User: The target is a putative ABC transporter from Ixodidae, possibly a single domain of it.

Target sequence: MSIVFQSYLGYCPQRDGVLDLLTGTETLVLQCQLKGIADTTNYIEVLLEVFNMEDIAEQLVGTYSAGNRRKLSLCLSMIGTPQVLLLDEPYVGISTMARKRIINYISALQRAAKMSIVLTSHR

Starting nanobody, numbered sequentially along the chain: QVQLQESGGGLVQPGGSLRLSCAASGTPLSKPGVGWYRQAPGKERELVASIIVGRGPSYAESVEGRFTISRDNVKNTLYLQMNSLKPEDTAMYYCRDDYYDSWGQGTQVTVSS

Predicted structure:
């Protein structure tokens, strides 16, 4: 994965204290609003279940471990069903059960939406 | 683990209709994703229709406008209404819960004059 792509995704604005002051749920709601998705309650509830984030959903993102921030970032990347999804080692730090469920969900989206997925791994 | 049982298949003439049912037991059909697949002899299993959270119902191009997927959460059942059936729709039809990666045993649909 090139350094240029990581620089374009900007580790600065989203890692600043503004996002740290939102809960996981509030972050997901904001992303849905930015994507123009209405009636988000059920959608977010299911996503939290798929990503095994129910128990931290109402905690501030600033308190998340690096692994939980990665789960949230992965979840956010799929909102709005993008045409191309670029995933750089997306499952690091995710439990086997949650990983299987996330993979099943992503695979179902890919089949239904014909979404293109680029997956990279350094190992 | 969810257990799935398809029904409603059979022999029908071209232009006819069938309604497939997939009854779930053990656990409710998952909310993240459920769907219908089919496999014709000598071909790979293909997605026919699905319901996935965050999207409305989706259909294979070959069945768009003829098939309708729906679910009844009270009866814990997934349906596929198949109208204007063609000989190329002949296949074994399978219900799948994508989230649990669970399949039914299938129901045969044969469209022949």
């Amino acid at each position: 994965m090139s350094i240029v792509f990581q620089s374009y995704l900007g580790y600065c604005p989203q890692r600043d204290g503004v996002l740290d002051l939102l809960t996981g749920t509030e972050t997901l709601v904001l992303q849905c609003q930015l994507k123009g998705i209405a009636d988000t309650t059920n959608y977010i509830e299911v996503l939290l279940e798929v990503f095994n984030m129910e128990d931290i959903a109402e905690q501030l993102v600033g308190t998340y471990s690096a692994g939980n921030r990665r789960k949230l970032s992965l979840c956010l990347s799929m909102i709005g069903t993008p045409q191309v999804l670029l995933l750089d080692e997306p499952y690091v730090g995710i439990s086997t059960m949650a990983r299987k469920r996330i993979i099943n969900y992503i695979s179902a989206l890919q089949r239904a939406a014909k979404m293109s997925i680029v997956l990279t791994s350094h190992r | 683990q969810v257990q799935l049982q398809e029904s409603g298949g059979g022999l029908v003439q071209p232009g006819g209709s069938l309604r497939l049912s997939c009854a779930a037991s053990g656990t409710p059909l998952s909310k993240p994703g459920v769907g219908w697949y089919r496999q014709a002899p000598g071909k790979e299993r293909e997605l026919v229709a699905s319901i996935i959270v965050g999207r409305g119902p989706s259909y294979a191009e070959s069945v768009e406008g003829r098939f309708t997927i729906s679910r009844d959460n009270v009866k814990n059942t997934l349906y596929l209404q198949m109208n204007s059936l063609k000989p190329e729709d002949t296949a074994m039809y399978y219900c799948r819960d994508d989230y649990y990666d669970s399949w039914g045993q299938g129901t045969q649909v044969t469209v022949s004059s």

Reply: All structures and binding outcomes here are predictions from computed models, not measurements.

User: What does S50G+I52L in the nanobody's CDR2 do?

Reply: It is predicted to impair binding severely, so the starting design stays the running best. There, I52 rests against the target's helical A108 and L109, while S50 grazes A112. Leucine branches differently and glycine loosens the backbone, but the new design has no reliable placement to show which matters.

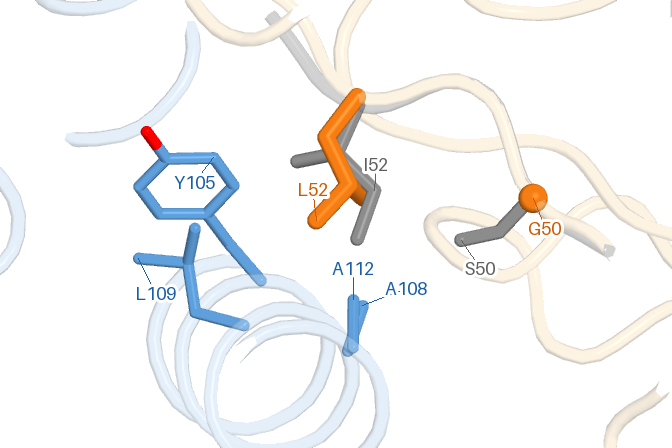
S50G+I52L overlaid on the earlier pose near target Y105, A108, L109 and A112, with old side chains gray, new ones orange and target residues blue. In every panel, a dashed line is a polar contact in that particular model; the text goes by what most predictions agree on, which may be fewer bonds.

User: How about Y100W in CDR3?

Reply: Predicted binding is impaired, and the replacement is dropped. Y100 only brushes the target's R101 and N104. The larger tryptophan may be hard to accommodate at this edge, though its modelled position is too uncertain to tell.

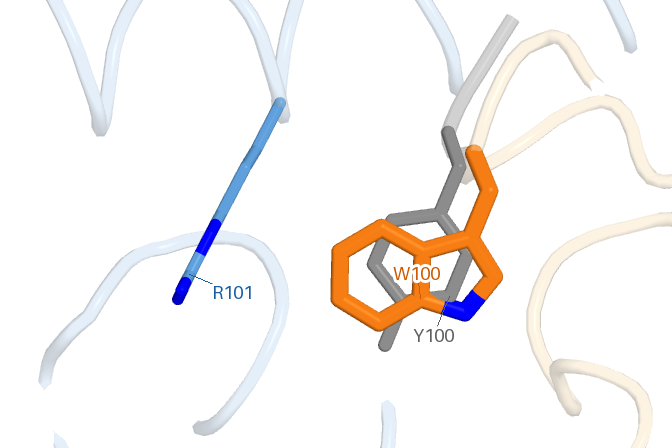
Y100W beside target R101.

User: What about K31R+R55Y, in CDR1 and CDR2?

Reply: This pair is predicted to improve binding and becomes the running best. R31 keeps the lysine's contact with target V46 and adds salt bridges to E45 and E49. Y55 retains the arginine's contacts with target T81 and A113 and adds A112. The binder's I52 also reaches target Y105, and the G54 backbone hydrogen-bonds to T81. Better charge pairing and aromatic packing are both plausible contributors.

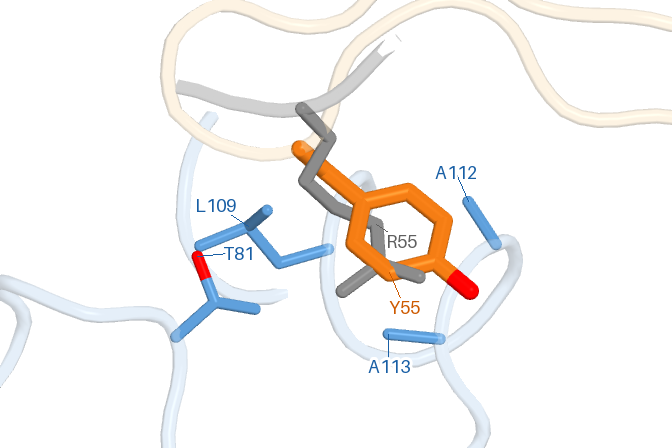
R55Y with target T81, L109, A112 and A113.

User: And G54T+R96P+Y99V, across CDR2 and CDR3?

Reply: The prediction is a large impairment, with no dependable binding arrangement, so none is kept. In the running best, G54 hydrogen-bonds through its backbone to target T81, R96 sits near the like-charged R111, and Y99 contacts V50, R101 and N104. Valine lacks tyrosine's reach, and proline could distort the base of CDR3, but these effects cannot be separated.

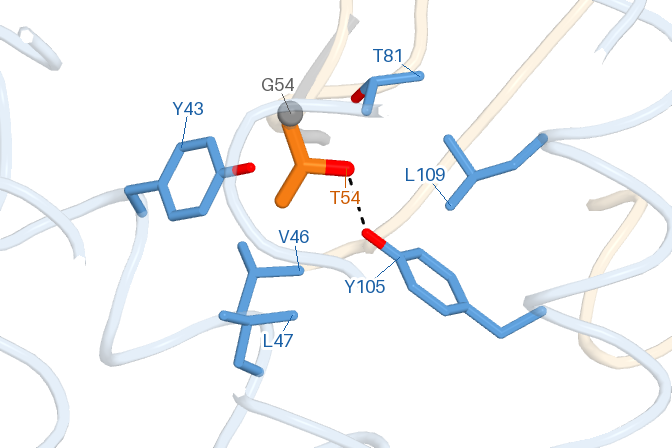
G54T amid target Y43, V46, L47, T81, Y105 and L109.

User: What does G54F do alone?

Reply: It improves predicted binding and joins the running best. Glycine's backbone hydrogen bond to target T81 gives way to a ring lying against Y43, V46, L47 and T81. Covering this largely hydrophobic patch probably explains the gain. Nearby, the binder's Y55 gains a hydrogen bond to the backbone of target P82, although R31 loses its salt bridge to E45.

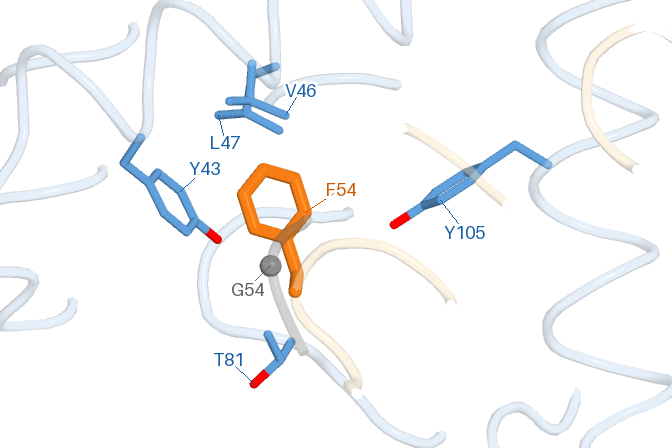
G54F against target Y43, V46, L47, T81 and Y105.

User: How does Y55H+Y100R fare?

Reply: It is predicted to impair binding sharply and is set aside. Y55 nestles among target M78, T81, P82, L109, K114 and M115 and hydrogen-bonds to the P82 backbone. The smaller histidine loses that bond and contacts only L109 and A113. Meanwhile, the binder's R100 trades tyrosine's contact with target R101 for a close approach of positive charges. Either change could be costly.

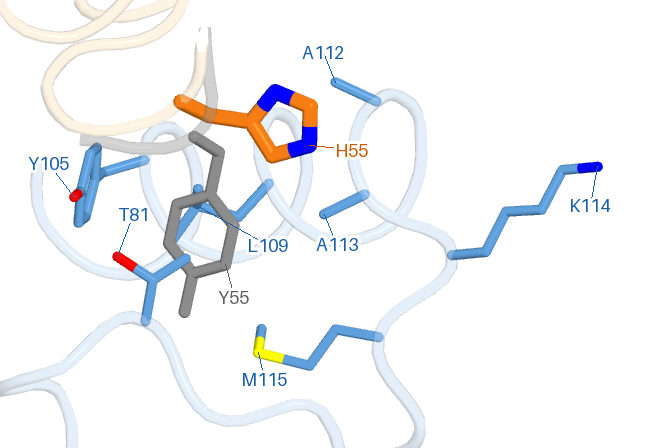
Y55H near target T81, L109, A113, K114 and M115.

User: What happens with R31H+P32A+Y99W, in CDR1 and CDR3?

Reply: Predicted binding is heavily impaired, and the running best stands. R31 normally pairs with target E49, and P32 lies against V50 and Y105. Y99 hydrogen-bonds to the backbone of target E49 and V50 while contacting R101 and Y105. Histidine is mostly uncharged, alanine lacks proline's rigidity, and tryptophan has no hydroxyl. Any could matter, but the design cannot be placed with confidence.

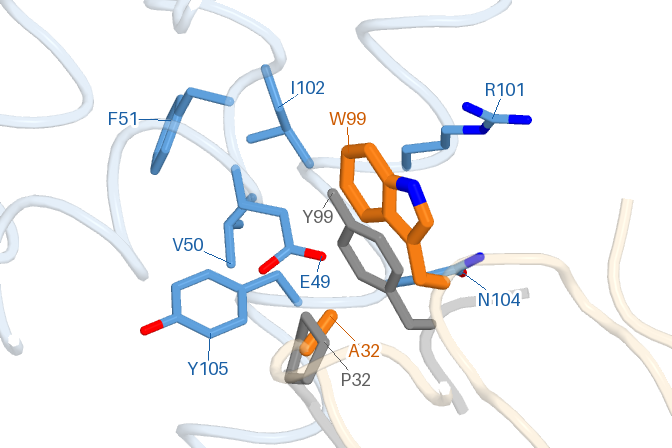
P32A and Y99W near target E49, V50, R101, N104 and Y105.

User: And F54G+Y55R+G56S, all in CDR2?

Reply: These are predicted to impair binding and are not retained. Glycine gives up F54's hydrophobic patch and merely skims target Y43. R55 contacts only A113, losing tyrosine's broad fit and hydrogen bond. Position 56 makes no lasting target contact either way. The binder's R31 gains bonds to target N42 and E45, apparently too little to compensate.

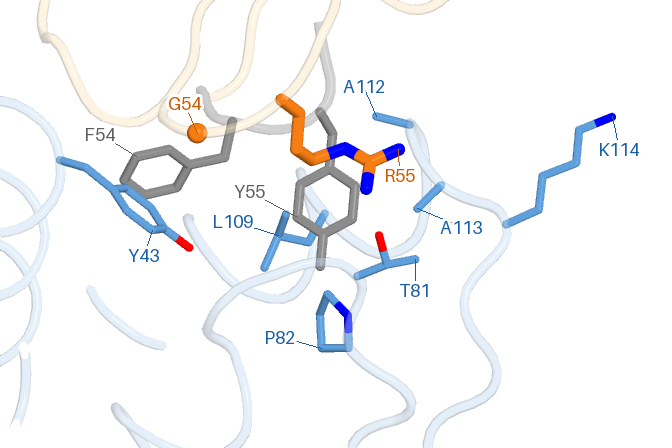
F54G and Y55R near target Y43, T81, P82, L109 and A113.

User: What about G56S by itself?

Reply: This too is predicted to impair binding, so glycine stays. Neither residue contacts the target steadily, but the neighbours shift. The binder's V53 loses its backbone hydrogen bond to target Y105, I52 leaves Y105, and Y55 leaves P82, while contacts appear at A112 and A113. Glycine may permit a loop shape that serine disfavors.

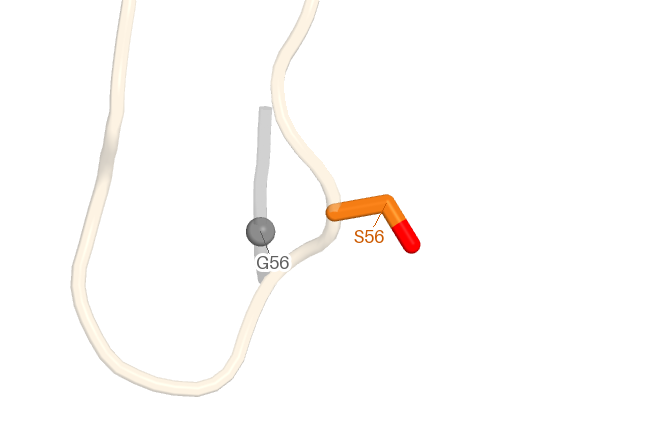
G56S, with no target residue close enough to be drawn.

User: How does F54L+S58N+Y100P compare?

Reply: A large impairment of binding is predicted, leaving the running best unchanged. L54 still meets target Y43, V46 and L47 but misses T81. N58 settles against A112, which serine only grazed, and P100 loses tyrosine's contact with R101. The binder's Y99 also loses its hydrogen bond to the backbone of target E49. Proline might be distorting CDR3, although these modest changes identify no single cause.

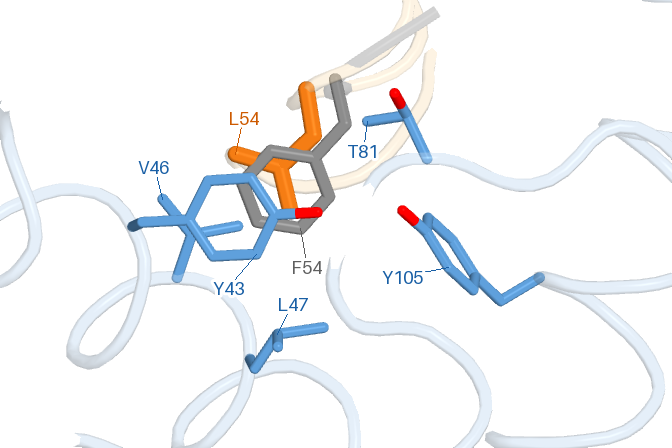
F54L with target Y43, V46, L47, T81 and Y105.

User: What about S58T+D98I+Y99H?

Reply: The combination impairs predicted binding and is discarded. T58 gains contact with target A112 and A113. I98 touches N104 and A108 but cannot form aspartate's salt bridge to R111, and the binder's framework Y37 and L47 lose R111 too. H99 keeps only target R101, giving up tyrosine's hydrogen bonds and its contacts with V50 and Y105. These losses seem to outweigh the added packing.

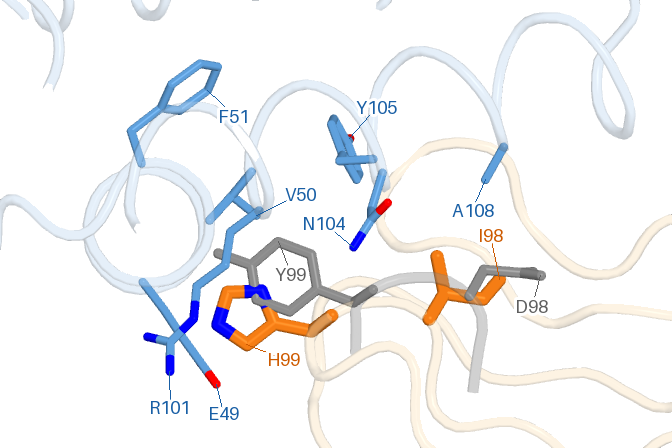
D98I and Y99H near target E49, V50, R101, N104, Y105 and A108.

User: And P57I+R96K+Y100D, in CDR2 and CDR3?

Reply: Binding is predicted to improve, and all three enter the running best. The contacts do little to explain it. I57, like proline, just brushes target K114, and K96 remains near the like-charged R111. D100 touches target R101 and N104 only lightly, and the binder's L47 loses contact with R111. A negative charge near target R101 may help, but no salt bridge appears and no single replacement can be credited.

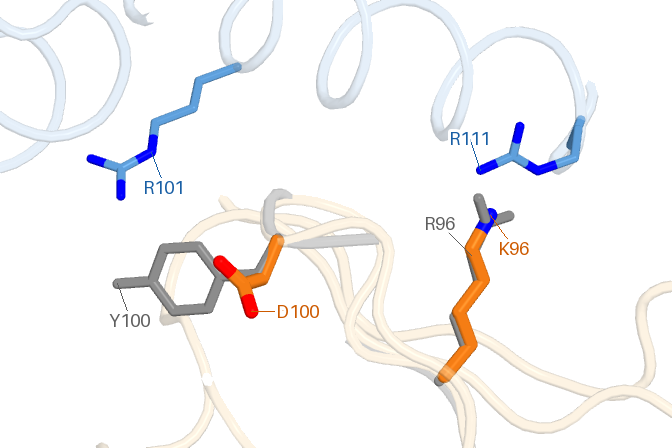
R96K and Y100D near target R111 and R101.

User: What does Y55R+S58R+D98V do?

Reply: It is predicted to impair binding greatly and is not adopted. The replacements remove Y55's ring from the target's P82 region and D98's salt-bridging charge from beside R111. They also put arginine where S58 skims target A112 and K114. Extra positive charge may suit this basic stretch poorly, but no trustworthy pose confirms that.

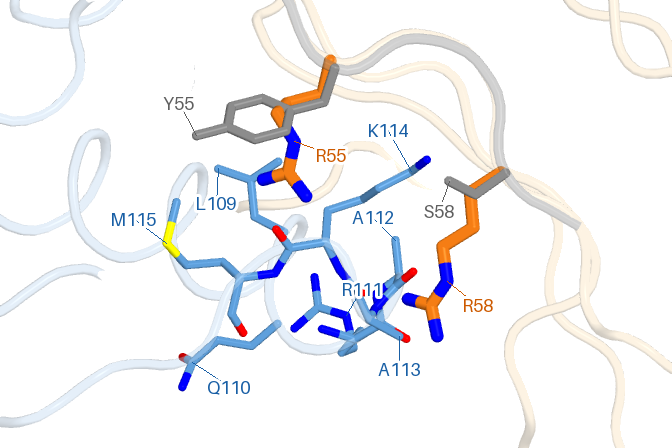
Y55R and S58R overlaid on the earlier pose near target L109, R111, A112, K114 and M115.

User: What if R31K+Y55R restores those starting residues?

Reply: Predicted binding suffers a large impairment, so R31 and Y55 remain. R31 pairs with target E49, which the starting lysine does not, and Y55 covers more of the target's loops than the starting arginine. This agrees with the earlier gain from the opposite replacements, though the design's placement is unreliable and their shares stay unknown.

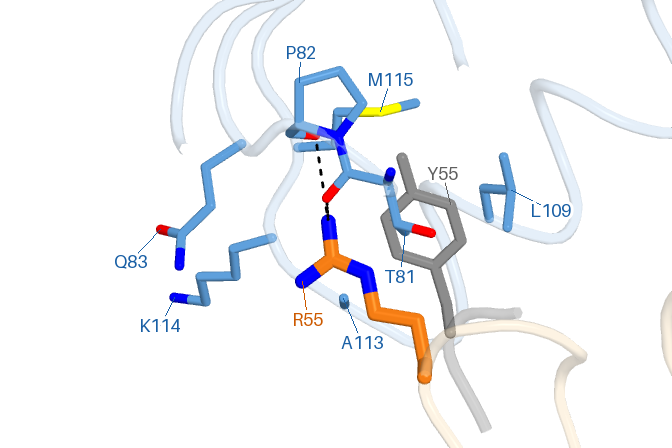
Y55R near target T81, P82, L109, K114 and M115.

User: And F54G+Y55R, with G56 left in place?

Reply: This is predicted to impair binding markedly, and both rings are kept. G54 makes only glancing contact with target Y43, T81 and Y105, and R55 again contacts just A113. The binder's Y99 also loses its contact with target Y105 and its hydrogen bond to the V50 backbone. The aromatic pair appears important independently of any change at position 56.

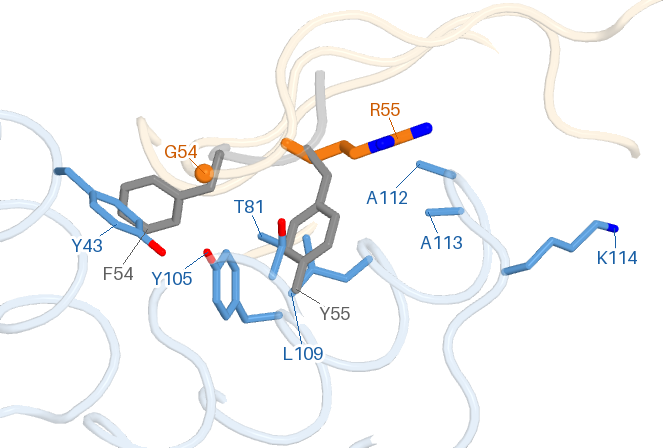
F54G and Y55R near target Y43, T81, Y105, L109 and A113.

User: How about F54V+I57W+K96G?

Reply: The predicted impairment is severe, so the running best holds. Valine offers less surface than F54 to target Y43, V46 and L47. Tryptophan adds bulk where I57 hardly meets K114. Glycine removes the like charge near target R111 but may loosen CDR3. Without a credible pose, these remain possibilities.

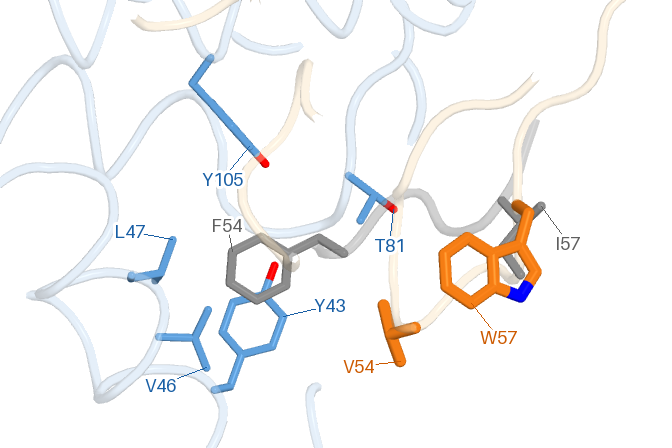
F54V and I57W overlaid on the earlier pose near target Y43, V46, L47, T81 and Y105.

User: What comes of V53L+D100K, in CDR2 and CDR3?

Reply: Binding is predicted to be strongly impaired, and neither is carried forward. L53 keeps valine's contact with target V46 and its backbone hydrogen bond to Y105, but no longer packs against that tyrosine. The binder's K100 stays in light contact with target R101 and N104, now with the charge reversed. Poorer fit, repulsion or both could be responsible.

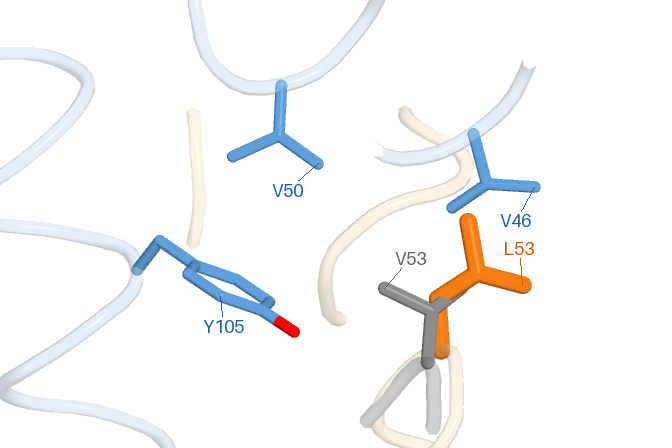
V53L with target V46, V50 and Y105.

User: What about D101L in CDR3?

Reply: It greatly impairs predicted binding, so aspartate stays. The binder's D101 only skims target N104, whereas leucine rests against target K100 and N104. Farther off, the binder's V53 loses both its packing and its backbone hydrogen bond with target Y105. Aspartate may suit this polar, positive edge better, or support the loop's shape.

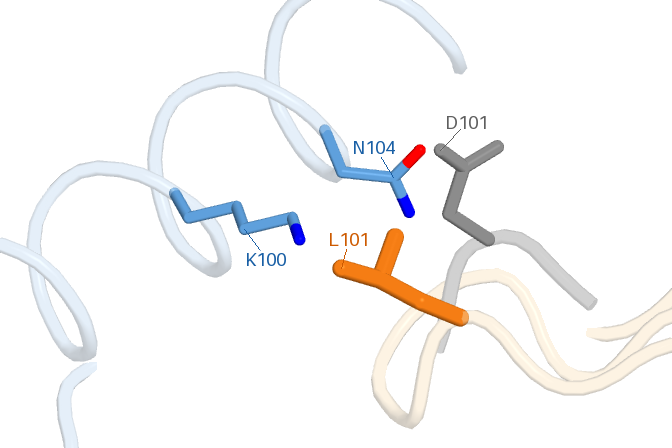
D101L beside target K100 and N104.

User: And Y55V in CDR2?

Reply: Valine is predicted to impair binding and is not kept. It still contacts target T81, L109 and K114, but loses P82, M115 and the hydrogen bond to the P82 backbone. With this replacement isolated, a small hydrophobic side chain appears insufficient, probably because it lacks tyrosine's reach and hydroxyl.

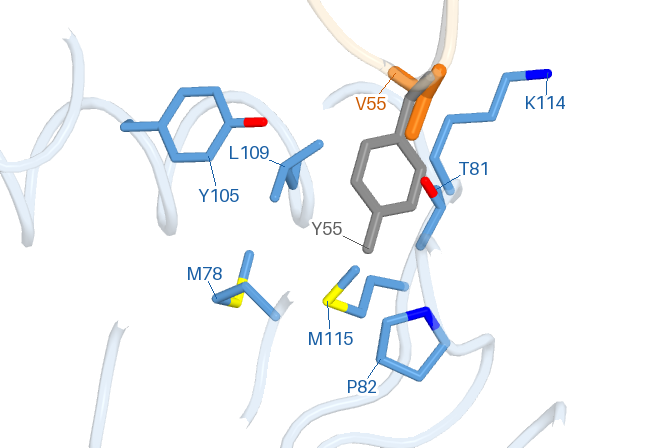
Y55V near target T81, P82, L109, K114 and M115.

User: Which design is best overall?

Reply: The one carrying K31R+G54F+R55Y+P57I+R96K+Y100D. It is predicted to bind far better than the start, and its interface is modelled with confidence.

Final sequence: QVQLQESGGGLVQPGGSLRLSCAASGTPLSRPGVGWYRQAPGKERELVASIIVFYGISYAESVEGRFTISRDNVKNTLYLQMNSLKPEDTAMYYCKDDYDDSWGQGTQVTVSS

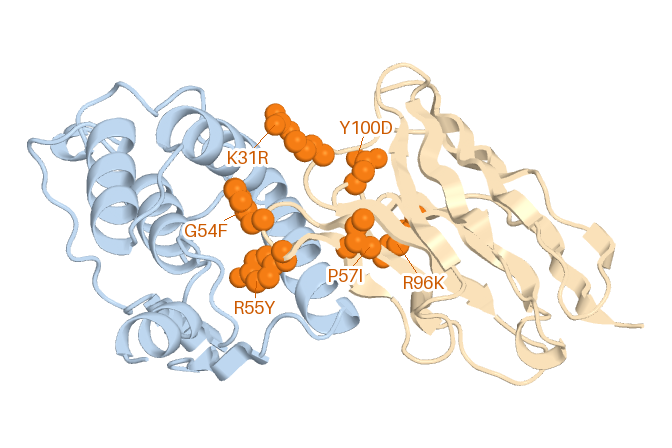
The whole final complex, with the target pale blue, the binder pale orange and side chains that differ from the start as orange spheres.

User: What does this target want from a binder?

Reply: The predictions favor a pair of aromatic residues in CDR2. F54 covers the target's helical Y43, V46 and L47, while Y55 fits among T81, P82, L109, K114 and M115 and hydrogen-bonds to the P82 backbone. Single replacements support both choices. Beside them, the binder's I52 and V53 supply branched hydrophobic contacts around target Y105, and G56 seems to preserve the loop's shape.

The favored design also pairs R31 with target E49, rests P32 against V50 and Y105, and uses Y99 to reach the backbone of E49 and V50. Its D98 and framework Y37 hold target R111. Aspartates at binder positions 100 and 101 appear to suit the target's positive edge. Apart from D101, the evidence for these choices comes from contacts and combined replacements, so it is less direct.

The predictions argue against shrinking the rings at binder positions 54 and 55, putting serine at 56, tryptophan at 100 or leucine at 101. More tentatively, they disfavor replacing D98 or Y99, or adding positive charge at 55 or 100.